Interviewer: The target is translation machinery-associated protein 22 from Magnoliopsida, and the binder is a small helical protein.

Target sequence: MCVVFAGGASASSKTEEVKRLPGGKLKKKDKQEVIIEKIVRNKRKCVTVVKGLDLFGVKLSDASKKLGKKFATGASVVKGPTEKEQIDVQGDISYDVVDFITATWPDVPESAVYFIEDGRKVAAA

Starting binder sequence: SEKERRIDRYHRITARILDMTFDRMMEYNDAGEKERGQMFYELDVRLSVIFNRFIEEMEAADQ

Modelled complex:
Amino acid sequence: MCVVFAGGASASSKTEEVKRLPGGKLKKKDKQEVIIEKIVRNKRKCVTVVKGLDLFGVKLSDASKKLGKKFATGASVVKGPTEKEQIDVQGDISYDVVDFITATWPDVPESAVYFIEDGRKVAAA
Amino acid sequence: SEKERRIDRYHRITARILDMTFDRMMEYNDAGEKERGQMFYELDVRLSVIFNRFIEEMEAADQ
Repeated sequence: MCVVFAGGASASSKTEEVKRLPGGKLKKKDKQEVIIEKIVRNKRKCVTVVKGLDLFGVKLSDASKKLGKKFATGASVVKGPTEKEQIDVQGDISYDVVDFITATWPDVPESAVYFIEDGRKVAAA
Repeated sequence: SEKERRIDRYHRITARILDMTFDRMMEYNDAGEKERGQMFYELDVRLSVIFNRFIEEMEAADQ
């Protein structure tokens, strides 16, 4: 009996993708994460984008004001390219922003905070 | 070099322009005029793309 015949399994990759995609049913509800991304506008200007605070019940208008005051810079709520609201903060605030967020909004655990580096999500902690 | 100084001056000038569009966006948002605020945000983003493309052309240029 030839056992090697099972190797024609283009269906196995489809089956695995289908299983993982239906498992994404938990992702149908947005995962509660805070995503922080530094966007360089040019050599002399950047913006720090903070996404996801609203998923923790944080009012974004209050959060933008607190971020602006904490870091002594301009901050505002804007609608990003995906039509979801985010907070844009002038400058690079990534060095202290995680501690500020977790101290200011205790419902946001440090383990839920990520940075974007080189296009990929990286745990803040 | 003179090329590097010209490019740096361009960066300084365009950064000031982008500061102005960001500030105008904040002013309209604070005034409750969210549609106008959003227009200036999108302008800020699009100008950034245009300015960076021109800088890339300046850096590649050989006189």

Every structure and every binding outcome discussed here is a computational prediction; none has been measured in an experiment.

Does p.Ala15Ser/p.Phe22Tyr/p.Asn52Arg improve complementarity at the interface with the target?

Designer: No, predicted binding worsens sharply, and the parent stays as it is. In the parent, the binder's Phe22, on helix 1, packs against target Asp88 and Gln90. Asn52, on helix 2, uses its side chain to hydrogen-bond to the backbone of target Arg41, while Ala15 lies only lightly against the target. The variant has no reliable predicted pose, so its new contacts can't be read. Arg52 would bring positive charge towards Arg41, which may contribute, but the substitutions came together and none can be blamed alone.

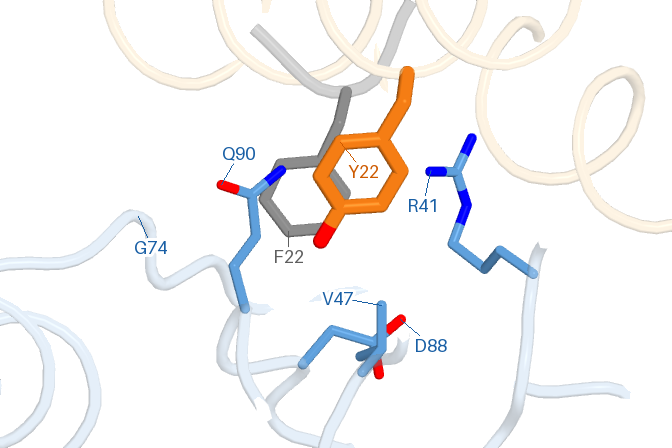
Close-up of p.Phe22Tyr with target residues Arg41, Val47, Gly74, Asp88 and Gln90; the old side chain is gray, the new one orange and the target's residues blue. Dashes in these pictures mark polar contacts in a single prediction; the description keeps to bonds found in a majority of the models.

Interviewer: Could I trouble you to assess whether p.Asn52His turns this binder into a better or a worse binder?

Designer: A worse binder, by prediction, so the parent is unchanged. This substitution stands alone, which makes it easier to read. Asn52's hydrogen bond to the Arg41 backbone disappears, and His52 finds no lasting contact with the target. Nearby on helix 2, the binder's Ser48 also stops packing on Arg41. Phe22 gains packing on target Gly74, but that doesn't offset the decline. The likely cost is the lost polar contact with Arg41.

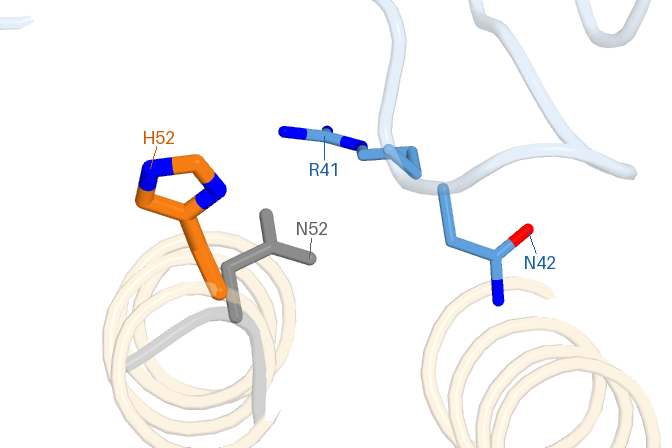
Close-up of p.Asn52His with target residues Arg41 and Asn42.

Interviewer: Does p.Met25Phe compromise recognition of the target?

Designer: Yes, recognition is predicted to be badly compromised, and the parent is kept. Met25 sits on helix 1 and packs against target Val78, a nonpolar strand residue. Phenylalanine is nonpolar too, so polarity isn't the obvious problem. Its ring is bulkier and more rigid than methionine's flexible chain, and I'd infer that it fits poorly here. The model gives no trustworthy placement for Phe25, so that remains a suggestion.

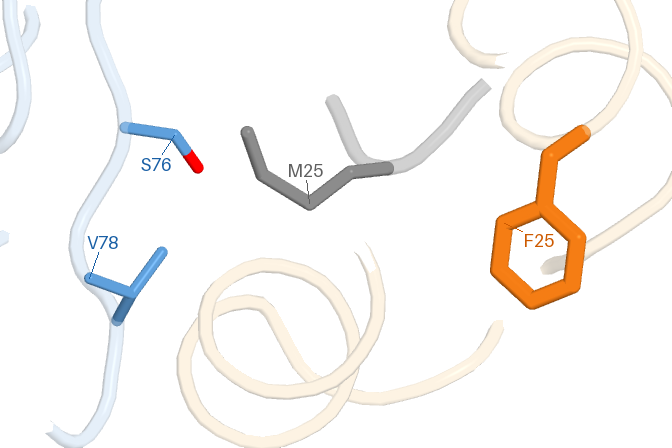
Close-up of p.Met25Phe laid onto the earlier design's pose, with target residues Ser76 and Val78.

Interviewer: Explain whether the p.Tyr10Phe/p.His11Asn/p.Thr14Ser variant gains or loses affinity for the target compared with the parent.

Designer: It gains affinity in the prediction, and it becomes the new parent. All three positions are on helix 1. Residue 10 has no steady target contact before or after. At position 11, the binder's backbone keeps its hydrogen bond to target Asn42, but the packing of His11 on Lys43 and Arg44 is gone. Thr14's hydrogen bond to Asn42 gives way to a slight touch from Ser14. On paper the interface loses contacts, so they don't explain the gain, and the credit can't be divided.

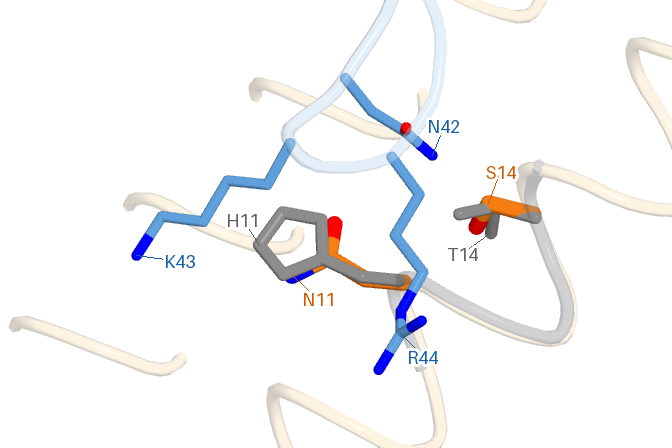
Close-up of p.His11Asn and p.Thr14Ser with target residues Asn42, Lys43 and Arg44.

Interviewer: What's the binding outcome of p.Ala15Gly?

Designer: A predicted reduction, so the parent holds. Residue 15 itself changes little: Ala15 brushes Asn42, Arg44 and Lys45, and Gly15 still brushes Asn42 and Lys45. Its neighbours on helix 1 shift more. Asn11 gains packing on Lys43 and a hydrogen bond to that residue's backbone, Arg12 stops packing on Arg44, and Leu18 moves from Lys45 to Arg41. With gains and losses mixed, the contacts don't settle the matter. Glycine's flexibility within a helix is one possible cost on this parent.

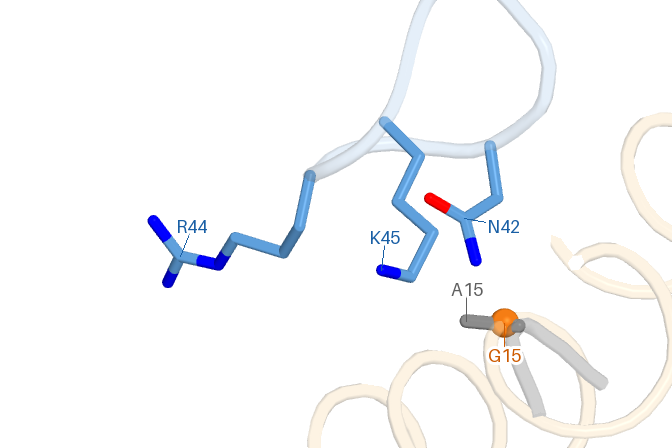
Close-up of p.Ala15Gly with target residues Asn42, Arg44 and Lys45.

Interviewer: Does p.Asn11Thr/p.Phe22Leu/p.Asn29Gln improve complementarity at the interface with the target?

Designer: No, predicted binding worsens by a large margin, and the parent remains. Before the change, Asn11's backbone hydrogen-bonds to Asn42, and Phe22 packs on Gly74, Asp88 and Gln90. Further along helix 1, Asn29 hydrogen-bonds to Ser76 and to the backbone of Val77. The variant's pose is too uncertain to show what replaces these contacts. Leucine lacks Phe22's aromatic ring, which may matter, but the three effects can't be separated.

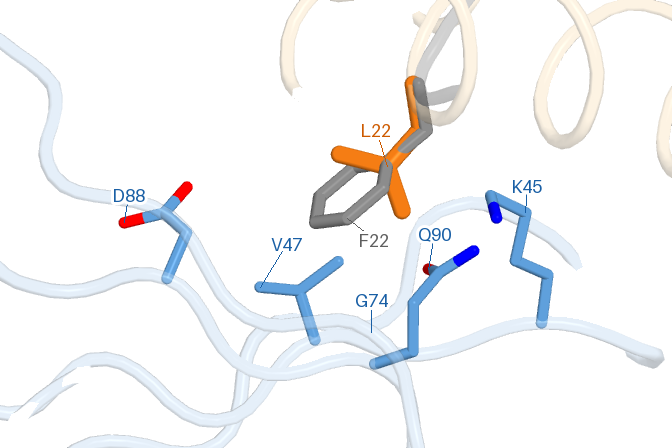
Close-up of p.Phe22Leu laid onto the earlier design's pose, with target residues Lys45, Val47, Gly74, Asp88 and Gln90.

Interviewer: Could I trouble you to assess whether p.Met26Trp turns this binder into a better or a worse binder?

Designer: A much worse binder, according to the prediction, and the parent carries on. Met26 is on helix 1, packing against target Gly74 and Ala75, both very small residues. Tryptophan is far larger, and my inference is that this close-fitting patch has no room for it. No dependable arrangement emerges for Trp26, so any clash is presumed rather than seen. As a single substitution, though, the loss belongs to this position.

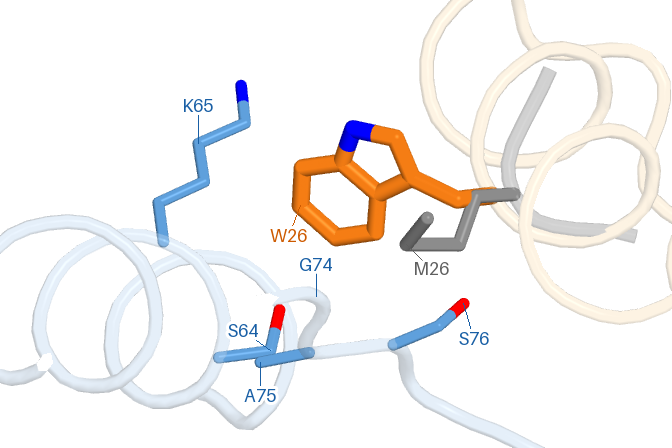
Close-up of p.Met26Trp with target residues Ser64, Lys65, Gly74, Ala75 and Ser76.

Interviewer: Does p.Asp8Ser/p.Arg12Gln/p.Tyr41Phe compromise recognition of the target?

Designer: Yes, recognition is predicted to be severely compromised, and the parent is retained. Asp8, near the start of helix 1, forms a salt bridge with target Arg44. Arg12 packs on that same arginine despite the like charges. Tyr41, on helix 2, packs on Val78. Serine can't supply Asp8's negative charge, so losing the salt bridge is a plausible cost. The new contacts can't be resolved, and the shares of Gln12 and Phe41 stay unknown.

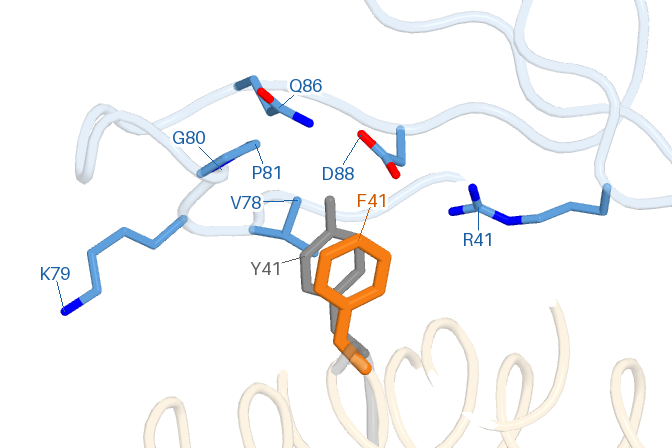
Close-up of p.Tyr41Phe laid onto the earlier design's pose, with target residues Arg41, Val78, Lys79, Gly80, Pro81, Gln86 and Asp88.

Interviewer: Explain whether the p.Gln38Leu/p.Tyr41Thr/p.Asn52Phe variant gains or loses affinity for the target compared with the parent.

Designer: It loses a great deal of affinity in the prediction, so the parent stands. All three residues lie on helix 2. Gln38 packs on target Lys79 and hydrogen-bonds to its backbone, Tyr41 packs on Val78, and Asn52 hydrogen-bonds to the backbone of Arg41. Leucine and phenylalanine have nonpolar side chains that can't make those hydrogen bonds, a probable part of the loss. The predicted pose is too unsure to say more.

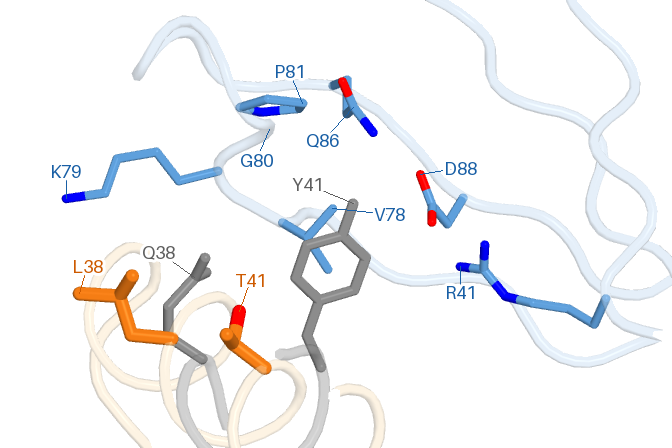
Close-up of p.Gln38Leu and p.Tyr41Thr laid onto the earlier design's pose, with target residues Arg41, Val78, Lys79, Gly80, Pro81, Gln86 and Asp88.

Interviewer: What's the binding outcome of p.Asp19Glu?

Designer: A predicted reduction, and the parent is untouched. Asp19, on helix 1, forms a salt bridge with target Lys45. Glu19 carries the same negative charge on a longer side chain, yet it only grazes Lys45 and Gln90. Ala15 picks up some packing on Arg44, without rescuing the result. Since charge is preserved, the inference is that side-chain length matters here as well.

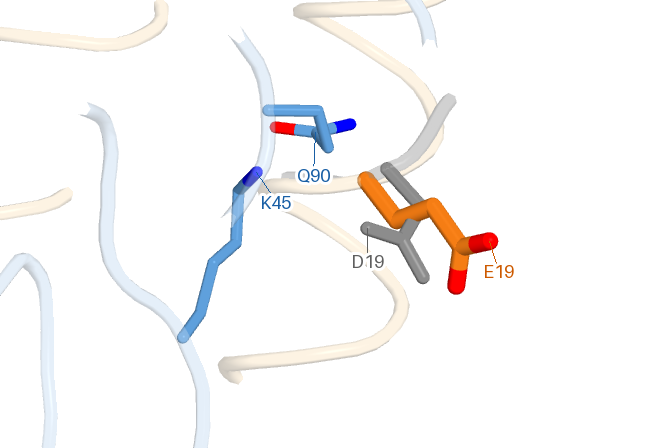
Close-up of p.Asp19Glu with target residues Lys45 and Gln90.

Interviewer: Does p.Phe22Met/p.Gln38Glu/p.Asn52Tyr improve complementarity at the interface with the target?

Designer: No, predicted binding worsens greatly, and the parent stays in place. Phe22 had been packing on Gly74, Asp88 and Gln90. Gln38 and Asn52 had been hydrogen-bonding to the backbones of Lys79 and Arg41 respectively. Methionine keeps Phe22's nonpolar character but not its aromatic ring, which may be part of the problem. With no settled pose for the variant, the individual contributions can't be teased apart.

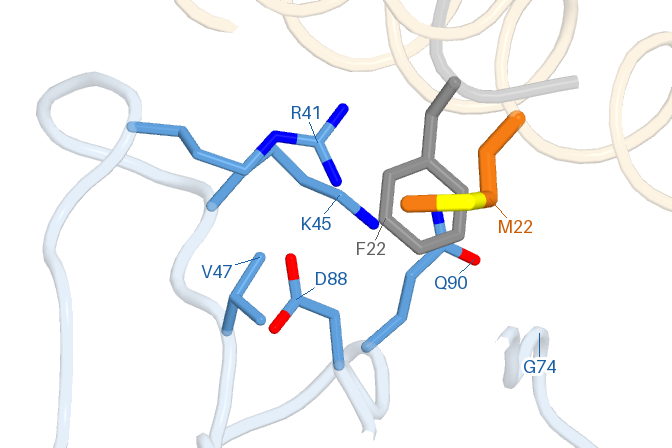
Close-up of p.Phe22Met with target residues Arg41, Lys45, Val47, Gly74, Asp88 and Gln90.

Interviewer: Could I trouble you to assess whether p.Ala15Gln/p.Asn29Met/p.Tyr41Glu turns this binder into a better or a worse binder?

Designer: A far worse binder, as predicted, so the parent is kept. Asn29 hydrogen-bonds to Ser76 and to the backbone of Val77. Methionine's nonpolar side chain can't take over that role, which offers a reasonable partial explanation. Ala15 touches the target only lightly, and Tyr41 packs on nonpolar Val78, where Glu41 would introduce a charge. The model doesn't commit to a pose, and the blame can't be assigned to one residue.

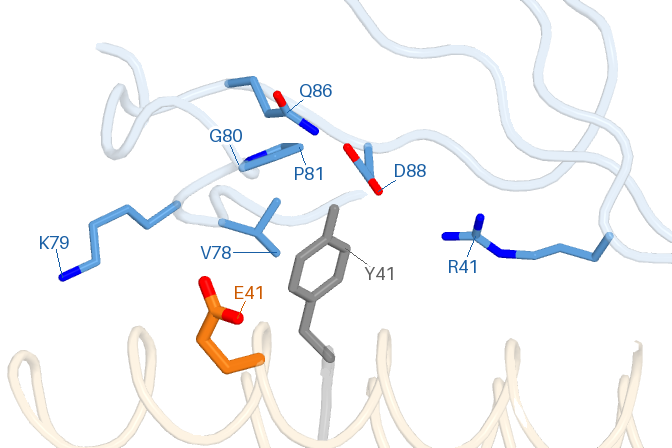
Close-up of p.Tyr41Glu laid onto the earlier design's pose, with target residues Arg41, Val78, Lys79, Gly80, Pro81, Gln86 and Asp88.

Interviewer: Does p.Gln38Ser/p.Val45Ile/p.Glu59Asp compromise recognition of the target?

Designer: Yes, recognition is predicted to suffer heavily, and the parent remains. These are all helix 2 positions. Gln38 has the substantial contact, packing on Lys79 and hydrogen-bonding to its backbone. Val45 is only marginally in touch with Arg41, and Glu59 with Lys43. Serine is polar but much shorter than glutamine, so it may not reach Lys79. That is an inference, because the variant's contacts can't be determined.

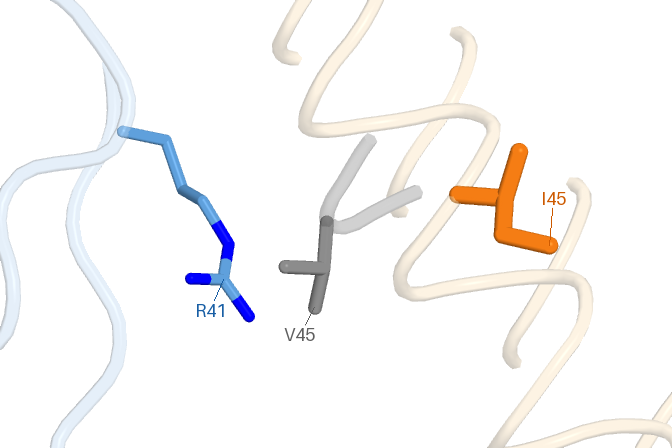
Close-up of p.Val45Ile laid onto the earlier design's pose, with target residue Arg41.

Interviewer: Explain whether the p.Ala15Pro variant gains or loses affinity for the target compared with the parent.

Designer: It loses affinity by a wide margin in the prediction, and the parent holds. Here the new contacts are readable, and several look favourable: Pro15 packs on Asn42, Ser14 hydrogen-bonds to Asn42, Met25 packs on Ser76, and Tyr41 hydrogen-bonds to Asp88. Against that, Asn11's backbone loses its hydrogen bond to Asn42, and Arg12 is no longer close to Arg44. Proline generally disrupts helices, so damage to helix 1 is the likelier reason.

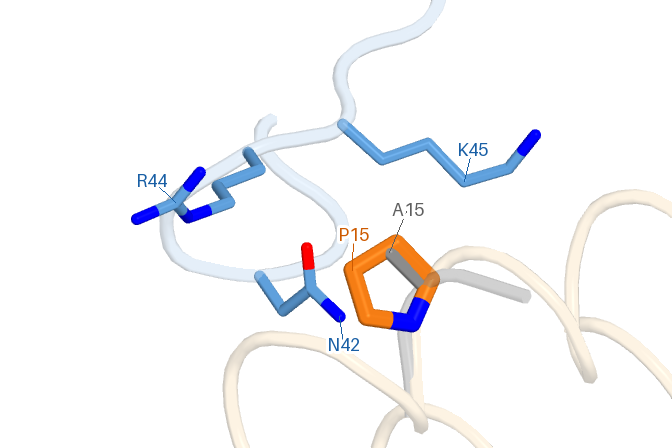
Close-up of p.Ala15Pro with target residues Asn42, Arg44 and Lys45.

Interviewer: What's the binding outcome of p.Asp8Ser/p.Ser14Glu/p.Asp19Asn?

Designer: A large predicted reduction, leaving the parent as it was. Asp8 pairs with target Arg44 and Asp19 with Lys45, both through salt bridges, while Ser14 merely touches Asn42. Serine and asparagine are uncharged, so both salt bridges would be lost, a likely contributor. Glu14 adds a negative charge elsewhere on helix 1, but its effect can't be isolated, and the pose is unreliable.

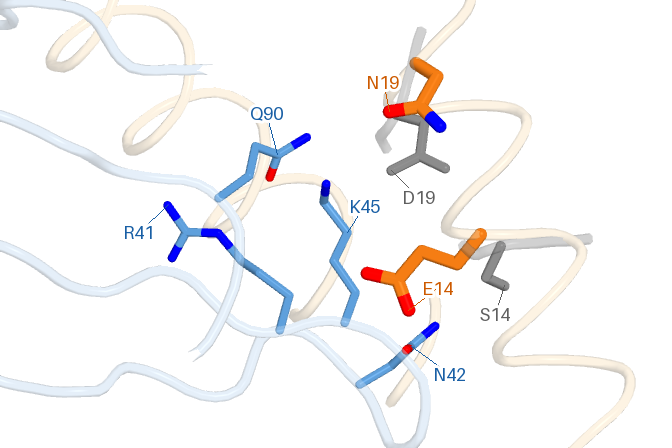
Close-up of p.Ser14Glu and p.Asp19Asn laid onto the earlier design's pose, with target residues Arg41, Asn42, Lys45 and Gln90.

Interviewer: Does p.Asp44His improve complementarity at the interface with the target?

Designer: Yes, predicted binding improves, and this variant becomes the parent. On helix 2, Asp44 had formed a salt bridge with target Arg41. His44 exchanges it for a hydrogen bond to Arg41 plus packing against it. On helix 1, Ala15 and Asp19 gain packing on Lys45, while Leu18 shifts from Lys45 to Arg41. Histidine's ring offers both a flat surface and polar atoms, which may compensate for the lost charge pairing.

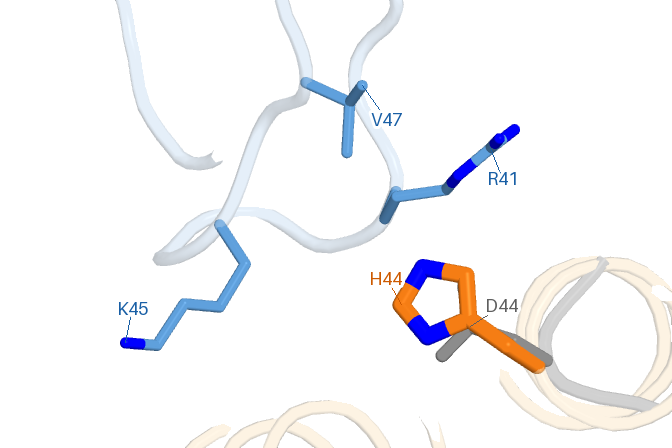
Close-up of p.Asp44His with target residues Arg41, Lys45 and Val47.

Interviewer: Could I trouble you to assess whether p.Asn11Ser/p.Ala15Gly/p.Ile55Ala turns this binder into a better or a worse binder?

Designer: A better binder, by prediction, and the new parent. Ser11 keeps the backbone hydrogen bond to Asn42 and now packs on Arg44, though Asn11's additional hydrogen bond to Asn42 goes. Gly15 gives up Ala15's packing on Lys45, and residue 55, on helix 2, has no steady target contact either way. Ser14 gains a hydrogen bond to Asn42, which may help. Glycine at 15 looked unfavourable alone on an earlier parent; here it is tolerated in combination, but not shown to be beneficial itself.

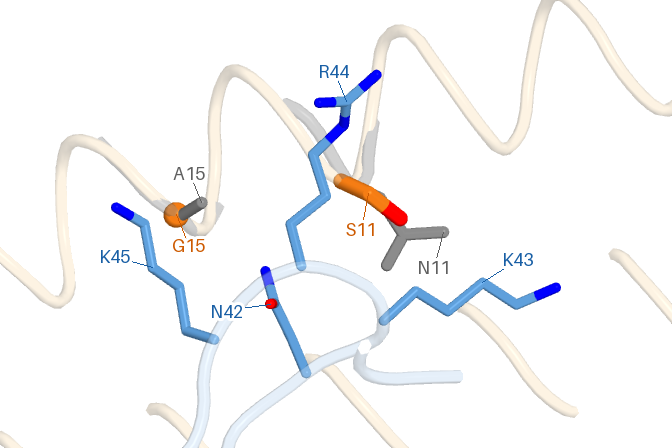
Close-up of p.Asn11Ser and p.Ala15Gly with target residues Asn42, Lys43, Arg44 and Lys45.

Interviewer: Does p.Asp19Arg/p.Phe22Leu/p.Glu59Asp compromise recognition of the target?

Designer: Yes, recognition is predicted to be strongly compromised, so the parent stays. Asp19 now packs on Lys45, forms a salt bridge with it and hydrogen-bonds to Gln90. Arg19 would set positive charge against positive charge, a likely source of trouble. Phe22's packing on Gly74, Asp88 and Gln90 and Glu59's salt bridge with Lys43 are also put at risk. No clear pose shows which loss weighs most.

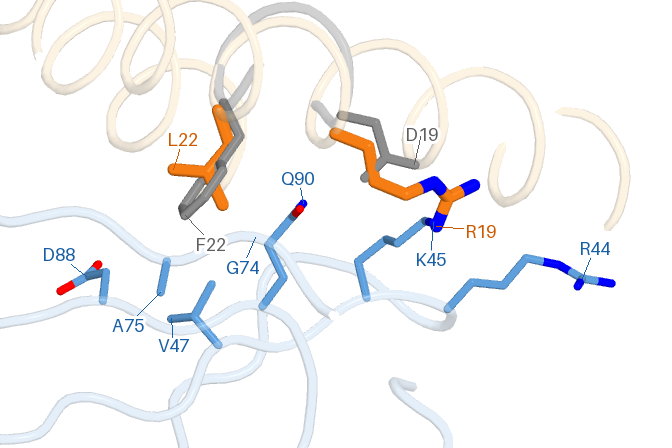
Close-up of p.Asp19Arg and p.Phe22Leu laid onto the earlier design's pose, with target residues Arg44, Lys45, Val47, Gly74, Ala75, Asp88 and Gln90.

Interviewer: Explain whether the p.Arg12Glu/p.His44Phe/p.Ser48Asp variant gains or loses affinity for the target compared with the parent.

Designer: It loses much of its predicted affinity, and the parent is retained. His44 packs on and hydrogen-bonds to Arg41, and Ser48 packs there too while hydrogen-bonding to its backbone. Arg12 packs on Arg44. Phenylalanine keeps an aromatic ring at 44 but can't make histidine's side-chain hydrogen bond, one plausible cost. The modelled pose is too doubtful to apportion the rest.

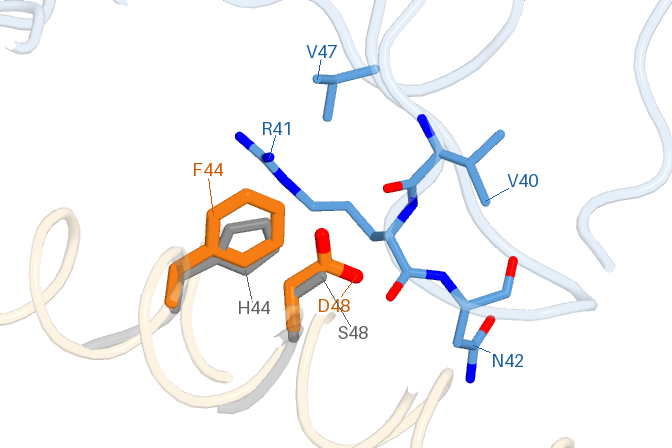
Close-up of p.His44Phe and p.Ser48Asp laid onto the earlier design's pose, with target residues Val40, Arg41, Asn42 and Val47.

Interviewer: Which design is the overall best, and what does it teach about this target?

Designer: The best is the parent that came out of p.Asn11Ser/p.Ala15Gly/p.Ile55Ala, predicted to bind far better than the starting design.

Final binder sequence: SEKERRIDRFSRISGRILDMTFDRMMEYNDAGEKERGQMFYELHVRLSVIFNRFAEEMEAADQ

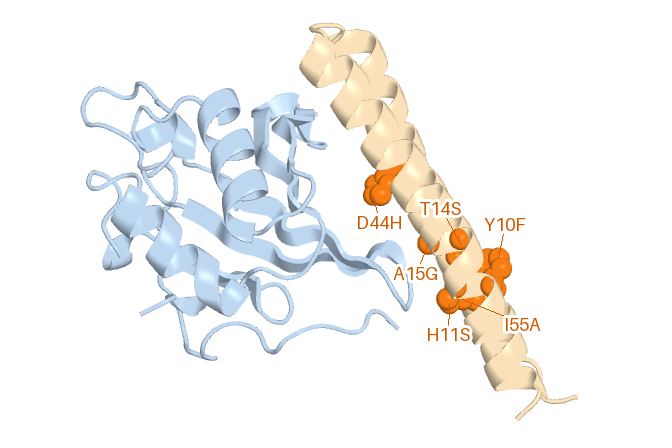
The whole final complex, with the target pale blue, the binder pale orange and the side chains that differ from the start shown as orange spheres.

Interviewer: What, then, does this target want from a binder?

Designer: The predictions favor matching its positive edge with acidic side chains on helix 1: Asp8 facing Arg44 and Asp19 facing Lys45. At 19, even glutamate is predicted to be worse, so length seems to count along with charge. Asn and Arg there, and Ser at 8, failed only within combinations.

They also favor snug nonpolar packing. Met25 against Val78 and Met26 against Gly74 and Ala75 should stay flexible and unbranched; a bulky aromatic ring at either is predicted to be very costly. Keep Phe22 beside Gly74, Asp88 and Gln90, and Tyr41 beside Val78 and Asp88. Every replacement tried at those two fared badly, though always in company.

Polar side chains that reach the target's backbone deserve protection: Asn29 at Val77, Gln38 at Lys79, and Ser48 and Asn52 at Arg41. Only the loss at 52 was isolated, with histidine. At 44, histidine is favored over aspartate for meeting Arg41.

Around Asn42, small polar residues at 11 and 14 appear in the improved designs, but their separate contributions are unknown. Avoid proline at 15, and treat glycine there as dependent on its surroundings. Above all, avoid placing new positive charge against Arg41 or Lys45, and avoid trading a well-fitted side chain for a larger one.